Target: Hpt domain-containing protein, from Bacteria.

Target sequence: MSSTPIDVQAGIARIGDAEIWKEIVHDYIEVVEGLICEIGSSIRNQDALKLRQDAHAIKGSSLELQAGGMADLAAELEMMGRESRLDGSQEKYGQIQEEFRSLINFLSTTEGISVSG

Starting nanobody, the first reference: QVQLVESGGGSVQAGGSLRLSCAASGYTDLIRVMGWFRQAPGKEREGVAALRTKSGTTYYADSVKGRFTVSLDNAKNTVYLQMNSLKPEDTALYYCAAHLFLTPGDLEPERYGYWGQGTQVTVSA

Predicted structure:
Amino acid sequence: MSSTPIDVQAGIARIGDAEIWKEIVHDYIEVVEGLICEIGSSIRNQDALKLRQDAHAIKGSSLELQAGGMADLAAELEMMGRESRLDGSQEKYGQIQEEFRSLINFLSTTEGISVSG
Amino acid sequence: QVQLVESGGGSVQAGGSLRLSCAASGYTDLIRVMGWFRQAPGKEREGVAALRTKSGTTYYADSVKGRFTVSLDNAKNTVYLQMNSLKPEDTALYYCAAHLFLTPGDLEPERYGYWGQGTQVTVSA
């Protein structure tokens, strides 16, 4: 069904302008990269509250951009933080890192959006 | 984890000026939008002014254009709202807000993830 990391056409339609969408997506990549790093740190430190909050931020922005894979993985990390149950969080962290790389690669090859990684 | 601390509220007569401050801490290098919102008794919370932290682009509600100025001191991670030519209808509880991502609705309160406690501004006729 949805095999792409981000639904570009749905995201552009939601925002109403392709150039604005591109600016927002470029910014999303920068911020999410930082938040993913913070999530790694919170898992190592067993900081469930920080994990929940950072994952929530990724989930919300991912939904806005129709990045369903990112949103789903962030929702799982958010739940782990909310319930203070961090068993399995390292594996989920690896999955969201992989999804993020997939999203960046998809954008680079499909929309010509280049990011430093 | 962004925390926002507002200050500078108070009472002033119509025509006067006030300057609000909002100091941000936590993830300050990731904040992409900061905004000022207000809520008068019996009314919905509304956007007043917003600033995109990387570009410096500003947005203002029509009711405050030409009278209010939003600015940012990056070194102090502090956003300011300079309010000039104040009117009684500017009386409200003023909130600082921040978001980690750019949005197309910079003056829409539902777009912001972090909020301050609010500071009261009262303008007497």

Every structure and every binding outcome described here is computed, and none has been measured; residues are numbered sequentially along each chain as shown.

## Mutant 1: K54R

The change is in CDR2 of the binder, where K54 forms a salt bridge with the target's E30. Arginine keeps the positive charge but carries a larger head group.

Predicted affinity decreases, and the reference stays as it is. The model does not place R54 with confidence, so the contacts cannot explain the loss.

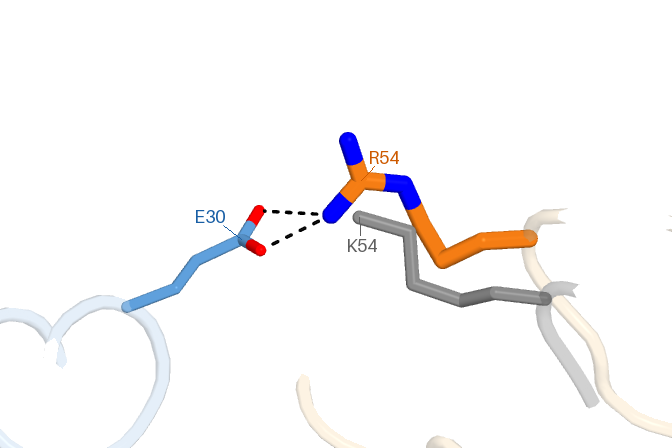
Close-up of K54R, with the old side chain in gray, the new one in orange and the target's E30 in blue. Each close-up shows one of several predicted models, with close polar atoms joined by dashes; the discussion ignores those that don't recur across predictions.

## Mutant 2: L30G + F101Q

In CDR1, L30 rests against the target's L35. In CDR3, F101 is buried among Y28, V31, V32, L35, A57 and S61, a largely greasy pocket between target helices. Glycine removes one side chain, and glutamine puts a polar one in place of the other.

The pair is predicted to be very harmful, and the reference is kept. Neither new residue has a dependable modelled position. A polar amide probably suits the greasy pocket poorly, though the two changes cannot be separated here.

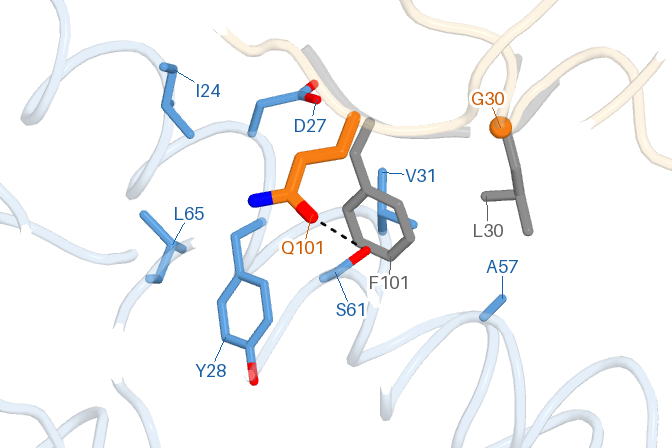
Close-up of F101Q and L30G, with target residues including Y28, V31, A57 and S61.

## Mutant 3: K54R + P104I

K54R returns, now with a change in CDR3. P104 packs against the target's I15, while K54 still pairs with E30 in the reference.

This time predicted affinity increases, and both changes carry forward into a new reference. R54 holds the salt bridge with E30, and I104 keeps the contact with I15. The binder's R52 loses its salt bridge with the target's E23, evidently a tolerable cost. Since K54R alone is predicted to be harmful, adding P104I makes the difference in this pairing, perhaps because isoleucine offers a fuller greasy surface to I15.

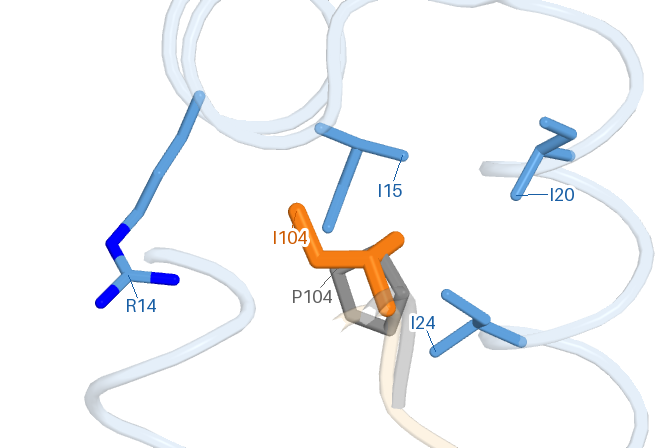
Close-up of P104I, with the target's R14, I15, I20 and I24.

## Mutant 4: R54K + L102I + I104A + R111E

Four changes come together. R54 pairs with E30, and I104 packs on I15. L102 lies against E23 and D27, and its backbone hydrogen-bonds to D27. R111, also in CDR3, forms a salt bridge with E64 while sitting near the like-charged R14.

Predicted affinity falls by a wide margin, so the reference does not move. None of the four new side chains is placed reliably. Turning R111 into an acid would set like charges against each other at E64, which may contribute, but the blame cannot be divided among the four.

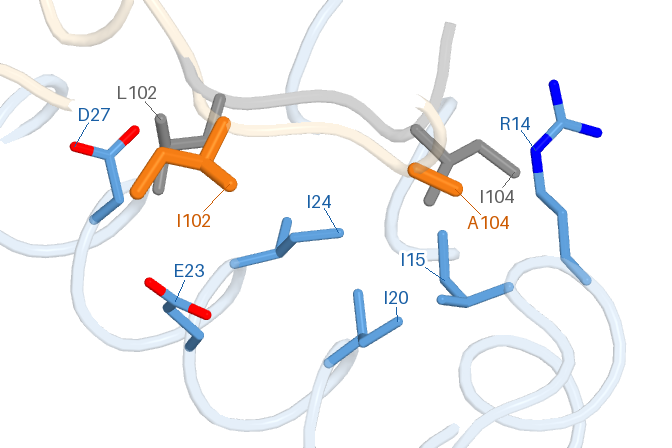
Close-up of L102I and I104A, with target residues including I15, I20, E23 and D27.

## Mutant 5: R52K

This single change is in CDR2. In the current reference R52 only grazes the target's E23, its earlier salt bridge already gone. Lysine preserves the charge.

The change is predicted to be harmless: affinity stays about the same, and the reference is retained. K52 makes no lasting contact with the target, which fits a position that was contributing little.

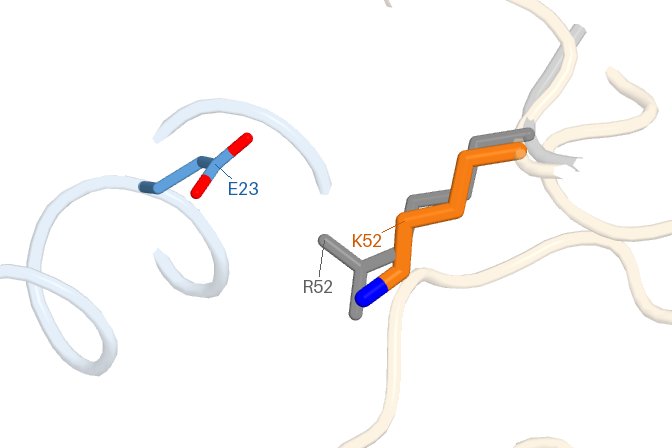
Close-up of R52K, with the target's E23.

## Mutant 6: Y27G + F101R + L102I + R111T

Y27, in CDR1, packs on the target's L35, E38, K50 and D54, and hydrogen-bonds to K50 and D54. F101 fills its greasy pocket, L102 lies along E23 and D27, and R111 pairs with E64. All four are replaced at once.

The combination is predicted to be severely harmful, and the reference stands. The new side chains have no trustworthy placement. Glycine cannot supply tyrosine's side-chain contacts, and a charged arginine is a poor match for a greasy pocket; either could matter, and the mutant does not say which.

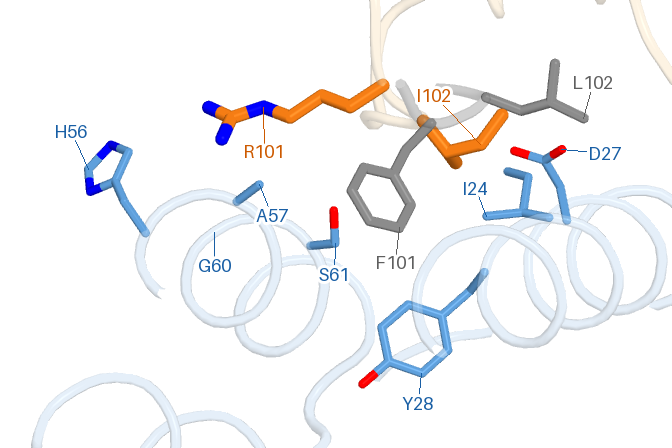
Close-up of F101R and L102I, with target residues including D27, Y28, A57 and S61.

## Mutant 7: F101I + T103L

Both changes are in CDR3. F101 sits in the pocket formed by Y28, V31, V32, L35, A57 and S61, while T103 makes only slight contact with I24. The replacements are both greasy.

Predicted affinity decreases, and the reference is unchanged. The modelled positions of I101 and L103 are uncertain. One plausible reading is that isoleucine, smaller and not aromatic, fills the pocket less well than phenylalanine, but T103L may share the responsibility.

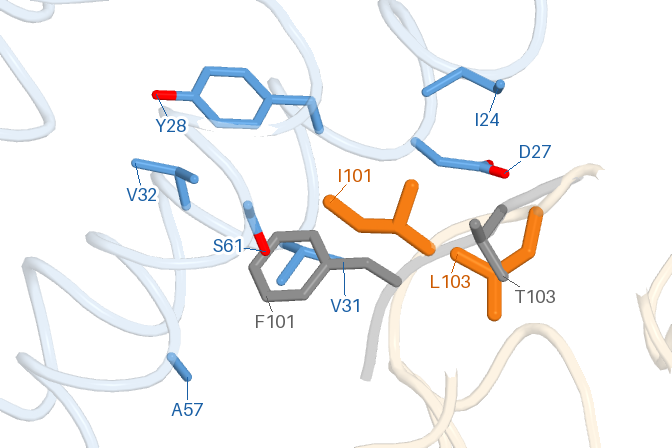
Close-up of F101I and T103L, with target residues including I24, Y28, V31 and A57.

## Mutant 8: L30Y

In CDR1, L30 has only light contact with the target's V31 and L35. Tyrosine brings a larger, aromatic side chain.

The change is predicted to be helpful, and Y30 enters the reference. It packs on V31 and G34, a firmer hold than leucine had. The broad ring probably covers this stretch of helix better.

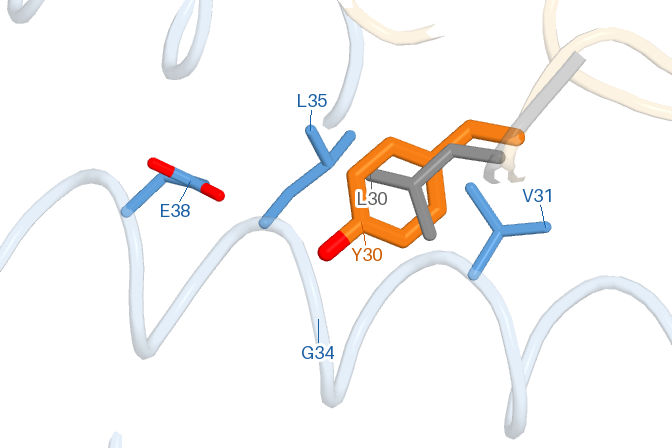
Close-up of L30Y, with the target's V31, G34, L35 and E38.

## Mutant 9: L100F

L100, in CDR3, packs on the target's L35. Phenylalanine is also greasy, but bulkier.

Predicted affinity drops steeply, and leucine stays in the reference. F100 still packs on L35, but the binder's Y27 loses its own packing there and gains some on K50. The extra bulk may crowd a neighbor that matters more.

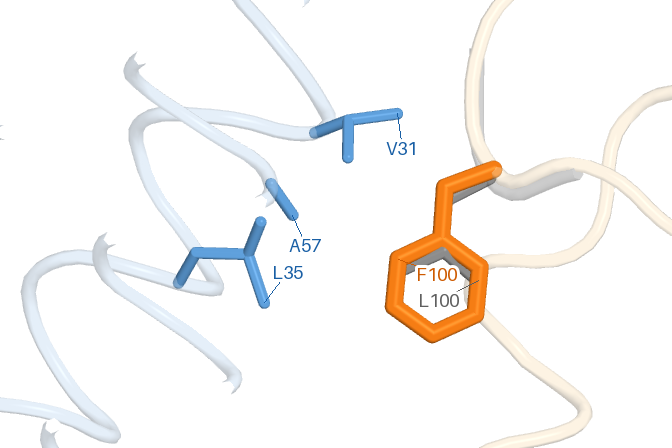
Close-up of L100F, with the target's V31, L35 and A57.

## Mutant 10: D29N + R52K + T103I + G113D

D29 in CDR1, R52 in CDR2 and G113 in CDR3 have no steady contact with the target. T103, in CDR3, hydrogen-bonds to the target's E64.

Together these changes are predicted to be helpful, and all four join the reference. N29 and K52 remain without steady contacts, I103 gives up the hydrogen bond to E64, and D113 just reaches H56. Meanwhile the unchanged I104 gains packing on I24. That added greasy contact may account for some of the benefit, but no single change can be credited.

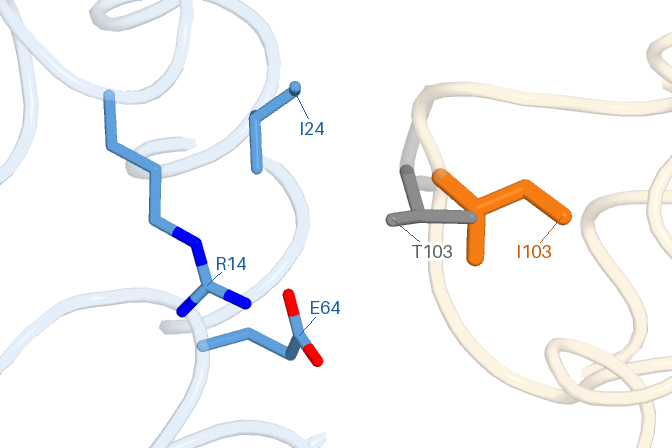
Close-up of T103I, with the target's R14, I24 and E64.

## Mutant 11: Y30W + F101G + I104L + D113E

Y30 packs on V31 and G34, F101 occupies its pocket, I104 packs on I15, I20 and I24, and D113 lightly touches H56.

Predicted affinity decreases by a large amount, leaving the reference in place. Several contacts actually grow: W30 adds L35, E113 packs on H56 and A57, R54 gains a salt bridge with D27, and Y114 reaches Q53 and D54. Against that, G101 barely meets S61, L104 keeps only I15, and Y27 loses its hydrogen bond to K50. The emptied pocket is a likely contributor, though not an isolated one.

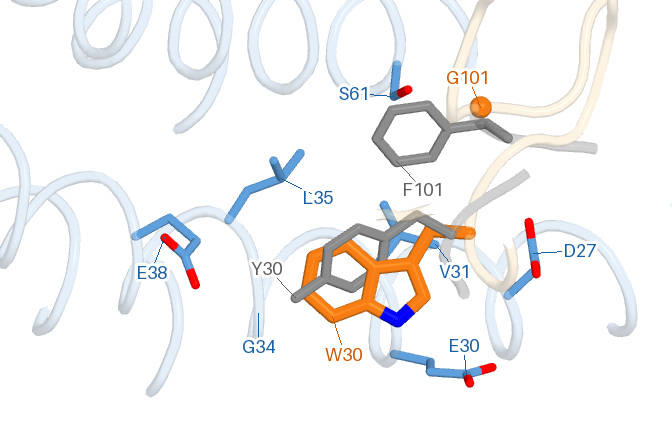
Close-up of F101G and Y30W, with target residues including V31, G34, L35 and S61.

## Mutant 12: Y27D + L100D

Y27 packs on L35, E38 and D54 and hydrogen-bonds to K50 and D54. L100 lightly touches V31 and A57. Both become aspartate.

The pair is predicted to be strongly harmful, and the reference is not replaced. Neither aspartate is confidently positioned. Negative charge fits poorly beside E38 and D54, or against greasy V31 and A57, but the two effects remain entangled.

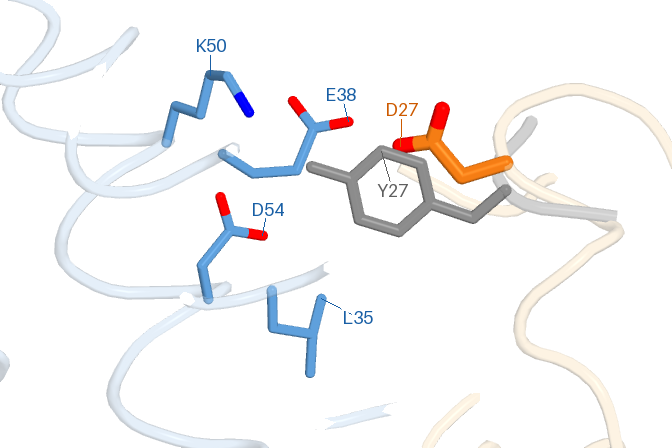
Close-up of Y27D, laid onto the earlier design's pose, with the target's L35, E38, K50 and D54.

## Mutant 13: Y27F

Here position 27 changes alone. Phenylalanine keeps the aromatic ring of Y27 but lacks the hydroxyl, in a spot where tyrosine both packs and hydrogen-bonds.

Even so, predicted affinity falls sharply, and Y27 remains in the reference. F27 still packs on L35, E38 and D54, but the hydrogen bonds to K50 and D54 are gone, as is the one between the binder's Q1 and the target's Q53. The ring alone is apparently not enough beside these polar residues.

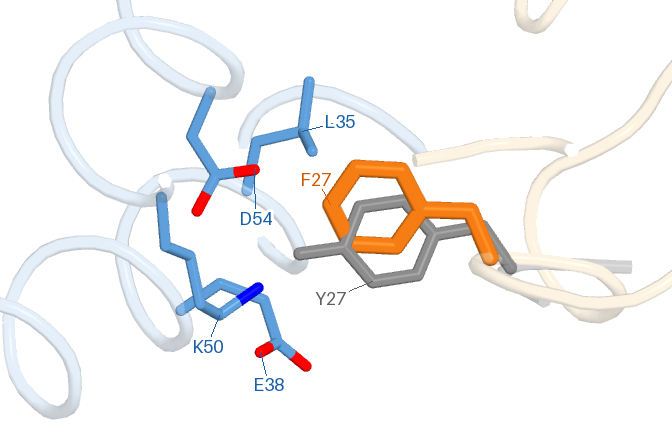
Close-up of Y27F, with the target's L35, E38, K50 and D54.

## Mutant 14: R32Y + F101Y

R32, in CDR1, packs on D27 and forms salt bridges with D27 and E30. F101 fills the greasy pocket. Both become tyrosine.

The result is predicted to be very harmful, and the reference holds. The model is unsure of both tyrosines. R32Y discards a positive charge facing two acids, while F101Y adds a polar group in a greasy setting; which costs more is unknown.

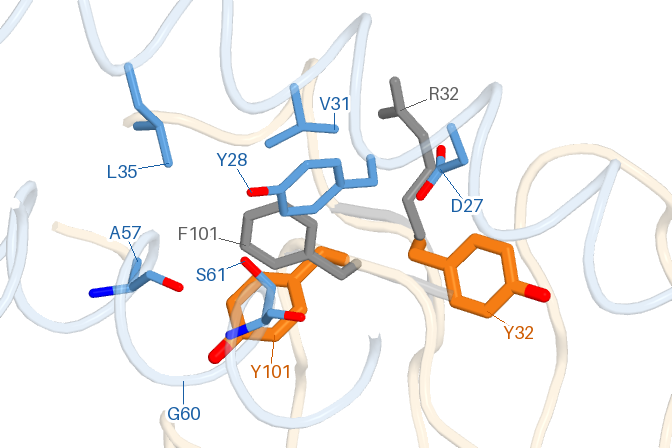
Close-up of F101Y and R32Y, laid onto the earlier design's pose, with target residues including D27, Y28, V31 and S61.

## Mutant 15: Y30I

Y30 packs on V31 and G34. Isoleucine is greasy but smaller, with no ring.

Predicted affinity decreases greatly, and Y30 is kept. I30 has no confident placement, so the contacts offer no direct explanation. The loss does agree with the earlier gain from L30Y: an aromatic side chain seems to serve better here than an aliphatic one.

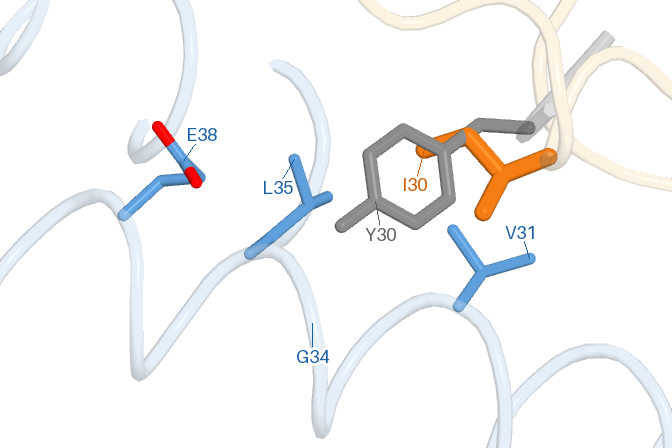
Close-up of Y30I, with the target's V31, G34, L35 and E38.

## Mutant 16: Y27F + L102I + R111K + D113F

Y27 has its packing and hydrogen bonds around K50 and D54. L102 packs on E23, I24 and D27, with its backbone hydrogen-bonded to D27. R111 pairs with E64 near R14, and D113 brushes H56.

This set is predicted to be highly harmful, and the reference persists. None of the new side chains is reliably placed. Y27F is already harmful by itself in the predictions, so it probably contributes; the other three remain unresolved.

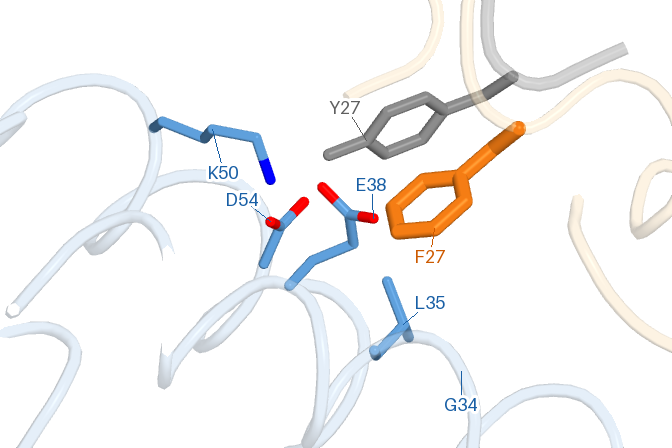
Close-up of Y27F, with the target's G34, L35, E38, K50 and D54.

## Mutant 17: Y27S

Serine keeps a hydroxyl at position 27 but loses the ring that packs on L35, E38 and D54.

Predicted affinity again falls far, and the reference is retained. S27 scarcely reaches K50, and the hydrogen bond between Q1 and Q53 disappears. R32 gains packing on V31, without making up the loss. Serine is probably too small to span the contacts tyrosine makes.

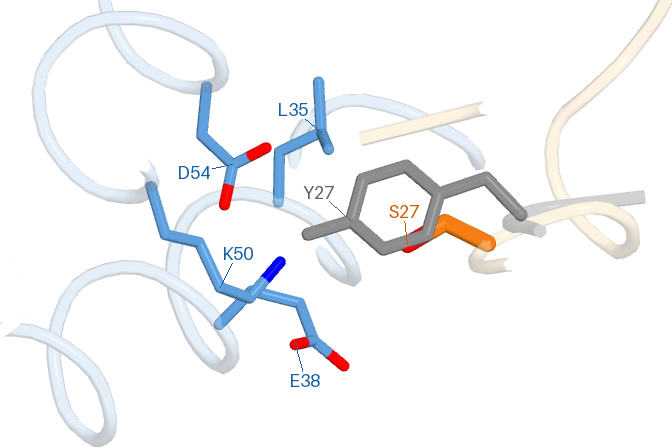
Close-up of Y27S, with the target's L35, E38, K50 and D54.

## The design that stands

The best design overall is mutant 10, predicted to bind far better than the starting nanobody. It carries D29N, L30Y, R52K, K54R, T103I, P104I and G113D.

Final nanobody: QVQLVESGGGSVQAGGSLRLSCAASGYTNYIRVMGWFRQAPGKEREGVAALKTRSGTTYYADSVKGRFTVSLDNAKNTVYLQMNSLKPEDTALYYCAAHLFLIIGDLEPERYDYWGQGTQVTVSA

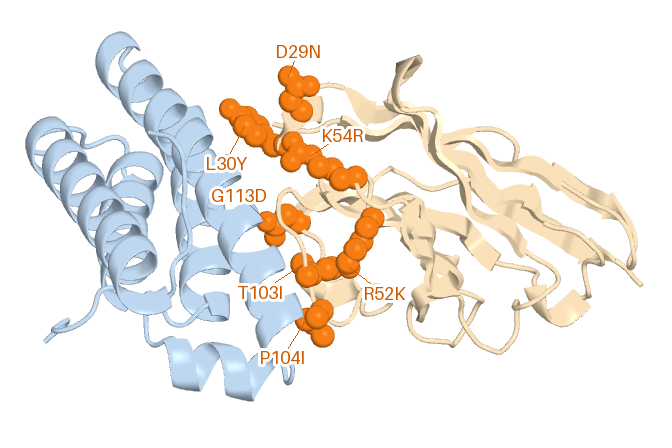
The whole final complex, with the target in pale blue, the binder in pale orange and the side chains that differ from the start as orange spheres.

## What this target wants from a binder

The predictions favor a greasy center ringed by matched polar and charged contacts. Position 27 is the clearest case: tyrosine needs both its ring and its hydroxyl, since phenylalanine and serine each fail alone. Position 30 favors tyrosine over leucine or isoleucine. Position 100 favors leucine over the bulkier phenylalanine.

At position 101, phenylalanine fits the pocket around Y28, V31, L35 and A57. Glutamine, arginine, isoleucine, glycine and tyrosine all appear in losing mutants, but always with other changes, so the preference is strong rather than proven. Isoleucine at 104 looks favorable against I15, I20 and I24; alanine and leucine there are tested only in mixed company.

The target's acids call for positive charge: R32 faces D27 and E30, R54 faces E30, and R111 faces E64. These pairings are sensible to keep, though R32 and R111 are never tested alone, and K54R helps only alongside P104I. L102 is also worth keeping, with the same caution about isoleucine. Position 52 tolerates either arginine or lysine.

What to avoid, then, is trimming Y27, crowding position 100, putting polar or undersized groups in the F101 pocket, and placing negative charge beside the target's acids.